# Nanobody variants against a DjlA N-terminal domain protein

The target was a co-chaperone DjlA N-terminal domain-containing protein from Bacteroidales: MIQFTTYEKYAIVSVLTQIMNADGIVDPKEEEFMDNFFAEQDIKIADLENCRSMDELISQQIVMQMSVEKLKYVHSLFLSMAEVDGYLHPKEQAIINRLIKMAKMTKGISPYYSL

The starting binder was this nanobody (VHH): EVQLVESGGGVVQPGGSLRLSCAASGFTLKYYDLYWYRQAAGIERELIASITPVGTTKYVDSVKGRFTISRDNSENTMYLQMNSLRAEDTGLYYCARRYFILLPPNPGSEDDVDYWGQGTLVTVSS

The predicted pose of the binder on its target:
């Protein structure tokens, strides 16, 4: 079982929100995805106030610094959110791809390594 | 299909009370900042009360102490209790949902509202 730190949880939620907001409207399926994630990670309503206040760039930096095991997990998680409405929008895919590319660069990992 | 449906408006004498309801469907209230706006004839809509997911409330000075916003997450419904009503409270009352809780706040701007109710009319007349 992968365990995230508190700030890692906040960062993951912030990045999920960036993906969810790519088209500006929250779909009920996206809301359900988020609700399930909050339950899985024991994220309370009060924690969401802290997530709301986290800077987007800081959240991305926290994700980029995660271990390879954690990066594989969150990459899959981000793709699942992006596909929850049945369509992988190019803007959402671009957000995810850029973040994973930057994470590889930060860690000195080959760009051809599959996360 | 996100919907917000207001009810409870009507005609009341000055000093009277009304309780407005805003029934939500197609989403779970608990994740959203929620607003009551009002619009008098010929005037822009004004934000009069807000409530956060954790229950923090704010009011415009003209209603403070007279109006109480509340939410019942189990009924997926928001309320506005209006006491000591005055003629200047006459208007169309809207409930509104702010963007999902995790989106950056833009307090007091209609730009951060993504769904509006149709409105319920409150008339305060002697």
């Amino acid at each position: 079982m992968i365990q995230f730190t508190t700030y890692e949880k906040y960062a993951i939620v912030s990045v999920l929100t960036q993906i969810m907001n790519a088209d500006g409207i929250v779909d009920p399926k996206e809301e359900e995805f988020m609700d399930n994630f909050f339950a899985e990670q024991d994220i309370k309503i009060a924690d969401l106030e802290n997530c709301r206040s986290m800077d987007e760039l800081i959240s991305q930096q926290i994700v980029m610094q995660m271990s390879v095991e954690k990066l594989k997990y969150v990459h899959s998680l981000f793709l699942s959110m992006a596909e929850v409405d049945g369509y992988l929008h190019p803007k959402e895919q671009a957000i995810i791809n850029r973040l994973i590319k930057m994470a590889k660069m930060t860690k000195g990992i080959s760009p051809y390594y599959s996360l | 299909e996100v919907q917000l449906v207001e009810s409870g408006g009507g005609v009341v004498q000055p000093g009277g009370s009304l309780r407005l309801s805003c029934a939500a469907s197609g989403f779970t209230l608990k994740y959203y900042d929620l607003y009551w706006y009002r619009q008098a004839a010929g005037i822009e809509r004004e934000l009069i009360a807000s409530i956060t997911p954790v229950g923090t409330t704010k009011y415009v000075d003209s209603v403070k102490g007279r109006f109480t916003i509340s939410r019942d997450n189990s009924e997926n419904t928001m309320y506005l209790q209006m006491n000591s009503l005055r003629a200047e409270d006459t208007g169309l009352y809207y409930c509104a949902r702010r963007y999902f809780i995790l989106l950056p706040p833009n307090p007091g701007s209609e730009d951060d509202v993504d769904y509006w109710g149709q409105g319920t009319l409150v008339t305060v007349s002697s």

The site was mostly helical, with the target's nonpolar Met20, Phe38, Ile45 and Leu48 lying among its charged Glu31, Asp35, Glu49 and Arg52. Numbering runs sequentially along each chain and follows no antibody scheme. All structures and effects here came from computation, not experiment.

## CDR1 and CDR3 on the helical face

Trial 1 was Tyr31Arg in CDR1. The tyrosine had hydrogen-bonded to target Asp35 and lain against Phe38, Ile45 and Leu48. Under this replacement, predicted binding was worse. No reliable pose emerged, possibly because arginine covered that nonpolar patch less well than a ring.

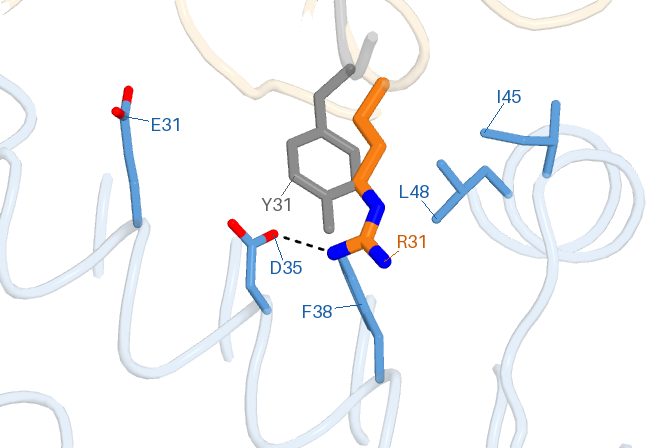
Tyr31Arg, with the old side chain in gray, the new one in orange, and target Glu31, Asp35, Phe38, Ile45 and Leu48 in blue. In every panel, a dashed line is a polar contact in that particular model; the description keeps to bonds found in a majority of the models.

Trial 2, Pro105Glu, changed a CDR3 residue with no lasting target contact. There was reason to expect neither stronger nor weaker binding, and the start remained the working design. The glutamate found no partner either, although nearby CDR3 contacts rearranged.

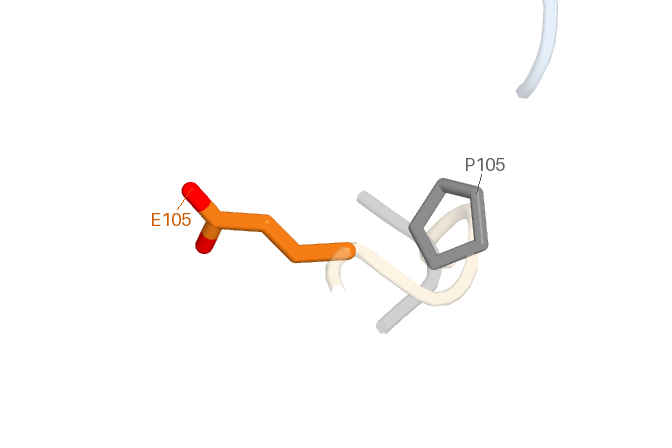
Pro105Glu, with the old binder overlaid on the new pose and no target residue near enough to draw.

Trial 3 was Ile101Gln in CDR3, where isoleucine had touched target Leu48 and Arg52 and made a backbone hydrogen bond to the latter. It seemed to diminish predicted affinity. The variant could not be placed confidently; a polar amide was probably a poor partner for Leu48.

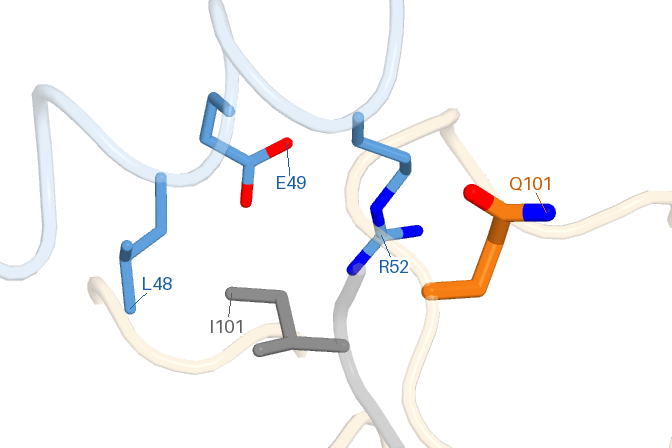
Ile101Gln overlaid on the earlier pose, beside target Leu48, Glu49 and Arg52.

## The edges of CDR2 and CDR3

Trial 4, Pro53Asp, replaced a CDR2 proline that grazed target Ile45 and Glu49. The computed verdict was that it seemed to hurt binding. The pose was uncertain, but repulsion between aspartate and Glu49 was a plausible cause.

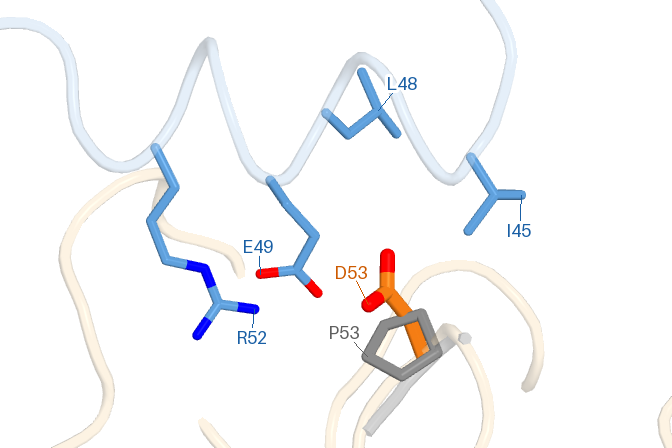
Pro53Asp overlaid on the earlier pose, beside target Ile45, Leu48, Glu49 and Arg52.

Trial 5 was Pro105Lys, again at the CDR3 proline without a steady partner. Under this replacement, predicted binding was better, and it entered the working design. Lysine only brushed target Asn21 and Gly24, but the pose shifted: binder Tyr99 reached target Met20, and binder Phe100 left target Met20 and Val26 for Leu48 and Glu49. Since glutamate had not helped, removing proline was an insufficient explanation. Positive charge may have suited this acidic target.

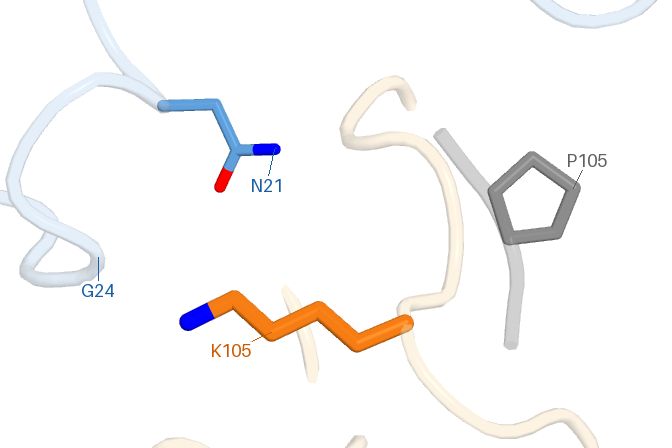
Pro105Lys near target Asn21 and Gly24, with the old binder overlaid on the new pose.

## The aromatic residues around target Leu48

Trial 6 was Phe100Arg in CDR3. Phenylalanine had rested on target Leu48, Glu49 and Arg52, with a backbone hydrogen bond to Arg52. There was reason to expect much weaker binding. No dependable pose was found; losing the ring and bringing a positive charge near Arg52 may both have contributed.

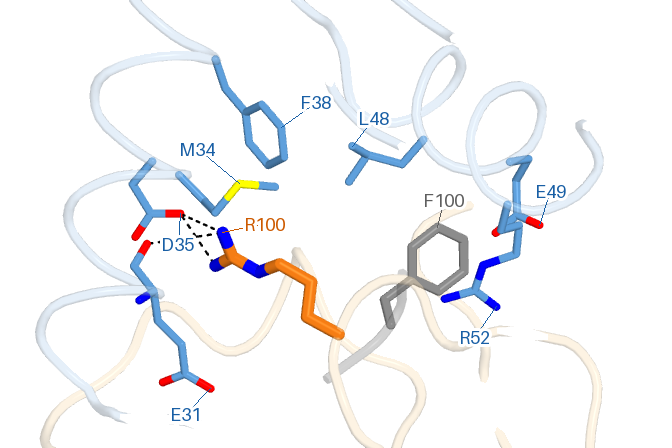
Phe100Arg among target residues including Phe38, Leu48, Glu49 and Arg52.

Trial 7, Tyr31Leu, removed the ring spanning target Asp35, Phe38, Ile45 and Leu48. It seemed to diminish modelled affinity. The binder's placement became unclear. Hydrophobicity alone was apparently not enough, as leucine lacks tyrosine's reach and hydroxyl.

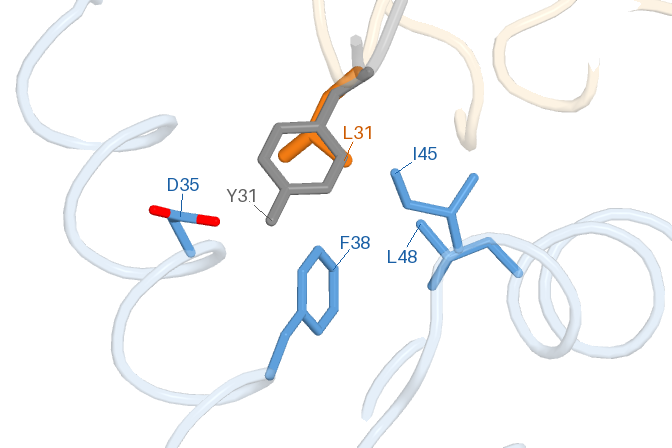
Tyr31Leu with target Asp35, Phe38, Ile45 and Leu48.

Trial 8 was Phe100Pro, at the residue lying on target Leu48, Glu49 and Arg52. By the prediction, it hurt binding badly. There was no trustworthy pose to inspect, but proline removed the aromatic surface and may also have distorted the loop.

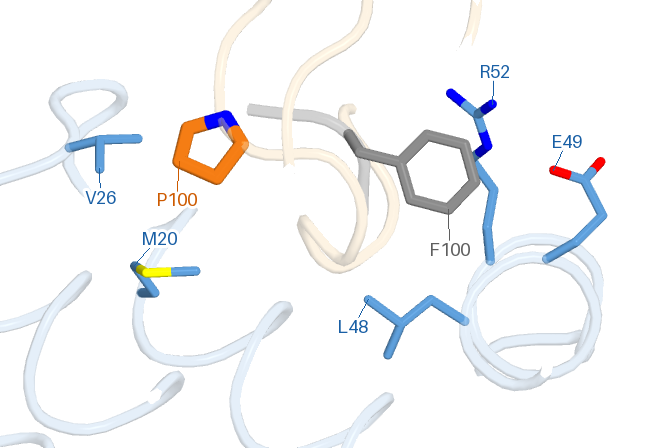
Phe100Pro overlaid on the earlier pose, with target Met20, Val26, Leu48, Glu49 and Arg52.

Trial 9 repeated Tyr31Arg, now alongside Lys105, with the tyrosine still contacting target Asp35, Phe38, Ile45 and Leu48. Under this replacement, computed binding was worse. Arginine formed a salt bridge with Asp35 and touched Phe38, but lost Ile45 and Leu48. The charge pair apparently did not repay the lost nonpolar contact.

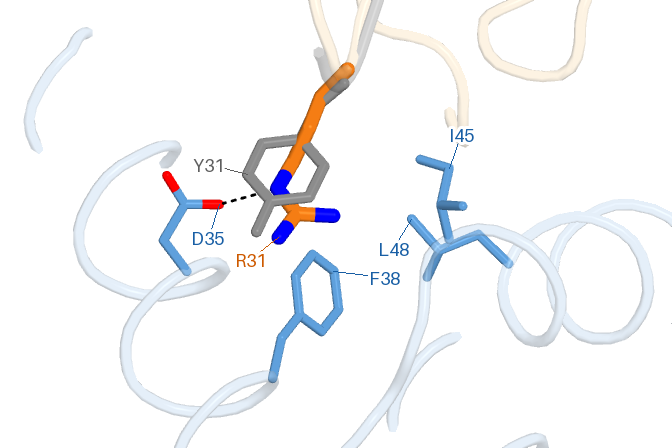
Tyr31Arg beside target Asp35, Phe38, Ile45 and Leu48.

## CDR2 along target Ile45 to Arg52

Trial 10, Val54Gly, removed a CDR2 side chain that leaned on target Ile45. There was reason to expect weaker binding. Glycine only skimmed Ile45 and Glu49, although binder Thr52 gained a hydrogen bond to target Glu49. Reduced packing or a floppier loop could explain the loss.

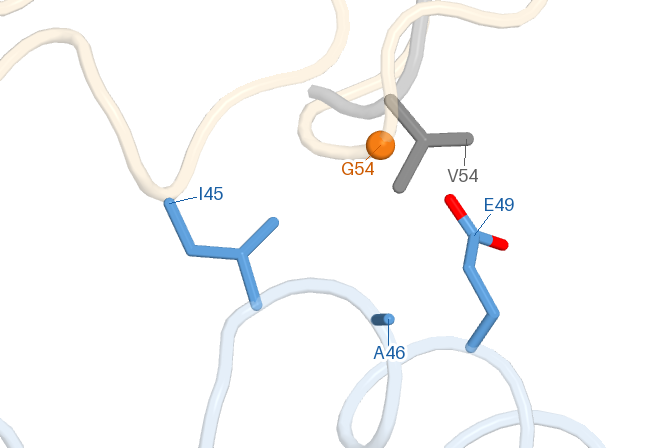
Val54Gly with target Ile45, Ala46 and Glu49.

Trial 11 was Pro53Leu, where proline had only just reached target Ile45. It seemed to enhance predicted affinity and was carried forward. Leucine settled against target Arg52 and the pose moved. Binder Lys30 gained a salt bridge to target Asp35, while binder Phe100 exchanged target Leu48 and Glu49 for Thr17 and Met20. Given the aspartate result, a larger nonpolar side chain probably mattered more than simply removing proline.

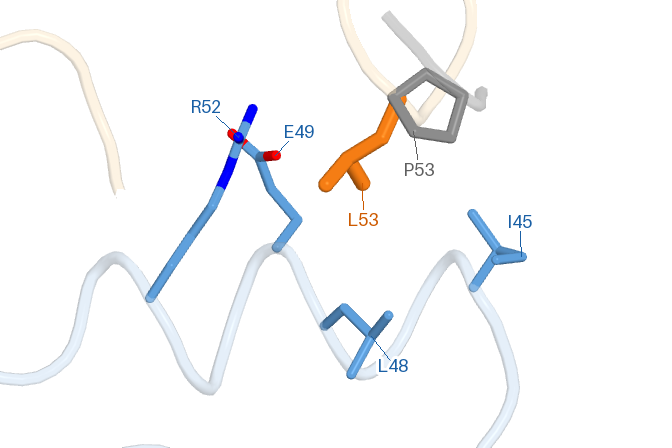
Pro53Leu with target Ile45, Leu48, Glu49 and Arg52.

## The surfaces around target Met20 and Ile45

Trial 12 was Phe100Leu. The ring now sat among target Thr17, Met20, Val26, Glu31 and Met34, and the residue made a backbone hydrogen bond to Asn21. In the models, the replacement seemed to hurt binding severely. Leucine lay on target Asn21 and Gly24 in a shifted pose, and binder Ile101 left target Thr17, Phe38 and Leu48 for Met20. The smaller side chain probably could not fill the ring's place.

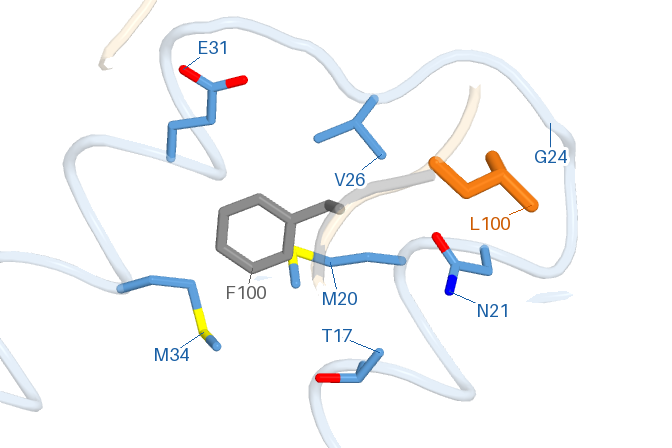
Phe100Leu with target Thr17, Met20, Asn21, Gly24, Val26, Glu31 and Met34.

Trial 13, Tyr31Asn, changed the tyrosine that bonded to target Asp35 and covered Phe38, Ile45 and Leu48. Under it, predicted binding was far worse. No convincing pose remained. Asparagine can donate hydrogen bonds, but was probably too short and polar for this patch.

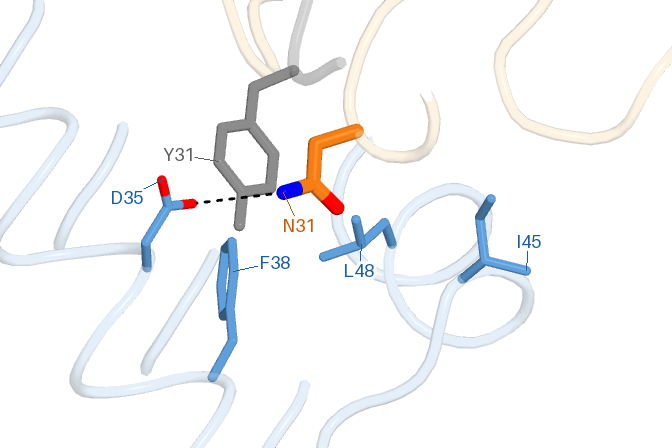
Tyr31Asn with target Asp35, Phe38, Ile45 and Leu48.

Trial 14 was Val54Leu, at the valine touching target Ile45. There was reason to expect about the same binding strength, so valine stayed. Leucine kept Ile45 and added Glu49, but extra hydrocarbon against a charged residue probably offered little.

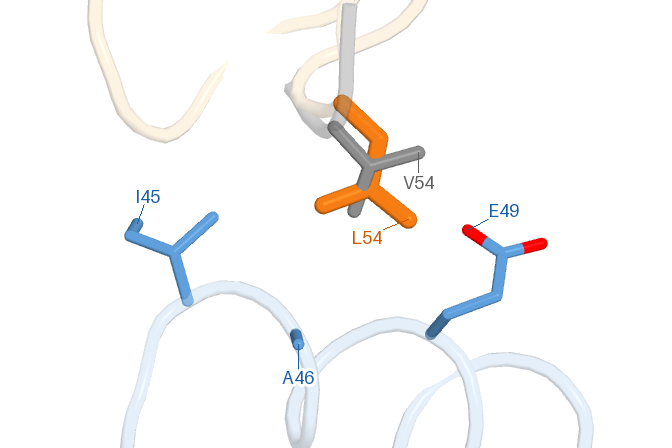
Val54Leu with target Ile45, Ala46 and Glu49.

Trial 15, Phe100Val, replaced the ring nestled among target Thr17, Met20, Val26, Glu31 and Met34. It seemed to diminish computed affinity greatly. The pose changed, leaving valine against target Leu48 and Arg52, with a backbone hydrogen bond to Arg52. Binder Lys30 and Tyr31 lost their polar links to target Asp35, suggesting that the ring had helped position CDR1 too.

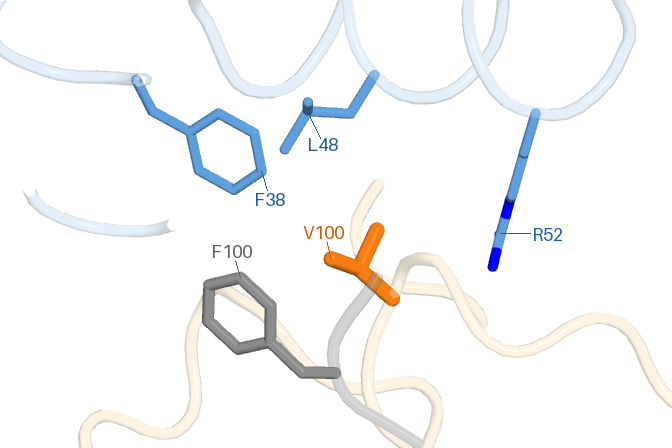
Phe100Val near target Phe38, Leu48 and Arg52, with the old binder overlaid on the new pose.

## The rim at target Asn21 and Glu31

Trial 16 was Leu102Phe in CDR3, where leucine had rested against target Asn21. The prediction was that it hurt binding. Phenylalanine made only glancing contact with target Asn21 and Arg52, perhaps because the rigid ring could not tuck in as closely.

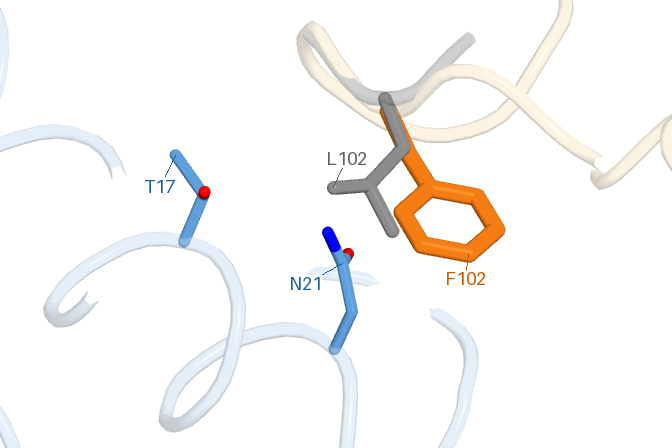
Leu102Phe with target Thr17 and Asn21.

Trial 17 combined Thr28Ser in CDR1 with Arg98Gly in CDR3. The threonine had grazed target Glu31, while the arginine had no consistent partner. Under the pair, predicted binding was better, and both joined the working design. Ser28 made a backbone hydrogen bond to target Glu31, and Gly98 had no stable target contact. A closer CDR1 approach may have helped, as might removing a charge that had lain near target Arg52 at the start. Neither replacement was tested alone, so neither could take the credit.

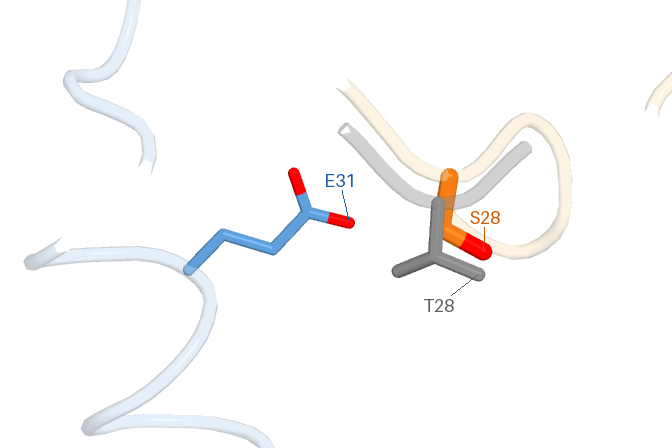
Thr28Ser beside target Glu31.

Trial 18 combined Val54Pro and Leu102Arg. The valine had touched target Glu49, and the leucine target Thr17 and Asn21. There was reason to expect neither stronger nor weaker binding, and the pair was not kept. Proline retained Glu49, while arginine lightly met target Thr17, Asn21, Arg52 and Glu56. Contacts gained elsewhere, including binder Val2 on target Ile25, may have offset the looser packing.

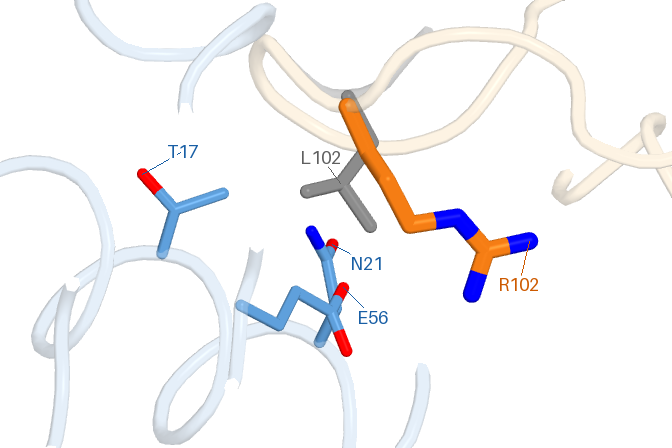
Leu102Arg with target Thr17, Asn21 and Glu56.

## The whole interface

The best design carried Thr28Ser, Pro53Leu, Arg98Gly and Pro105Lys. It had a confidently modelled interface and was predicted to bind far better than the start.

Its sequence was: EVQLVESGGGVVQPGGSLRLSCAASGFSLKYYDLYWYRQAAGIERELIASITLVGTTKYVDSVKGRFTISRDNSENTMYLQMNSLRAEDTGLYYCARGYFILLPKNPGSEDDVDYWGQGTLVTVSS

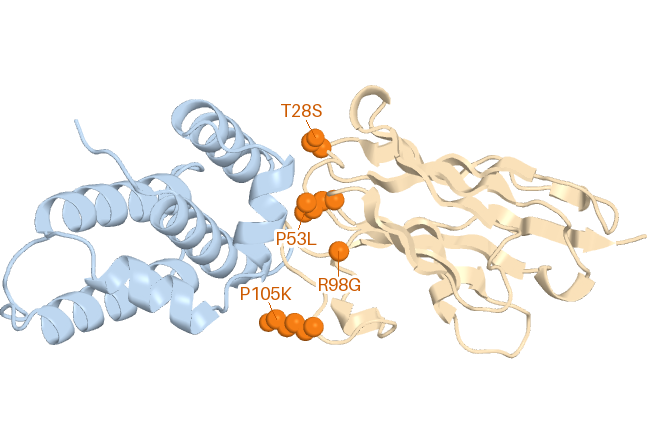
The final complex, with the target in pale blue, the binder in pale orange and side chains that differ from the start as orange spheres.

The predictions favored an interface carried by binder Tyr31, Phe100 and Ile101. Position 31 wanted a ring with a hydroxyl, covering target Phe38, Ile45 and Leu48 while bonding to Asp35. Position 100 wanted an aromatic side chain against target Met20, Val26 and Met34, and every replacement tried there carried a large predicted cost. Position 101 suited a branched nonpolar residue against target Thr17, Phe38 and Leu48.

Around that core, the models favored leucine at binder position 53 against target Arg52, which also formed a salt bridge with the untested binder Asp33. They also preferred an aliphatic side chain over glycine at 54, lysine at 105, and Ser28 together with Gly98. The things to avoid were trading either aromatic ring for a charged or smaller side chain, a polar amide at 101, a bulky ring at 102, and an acid at 53 beside target Glu49.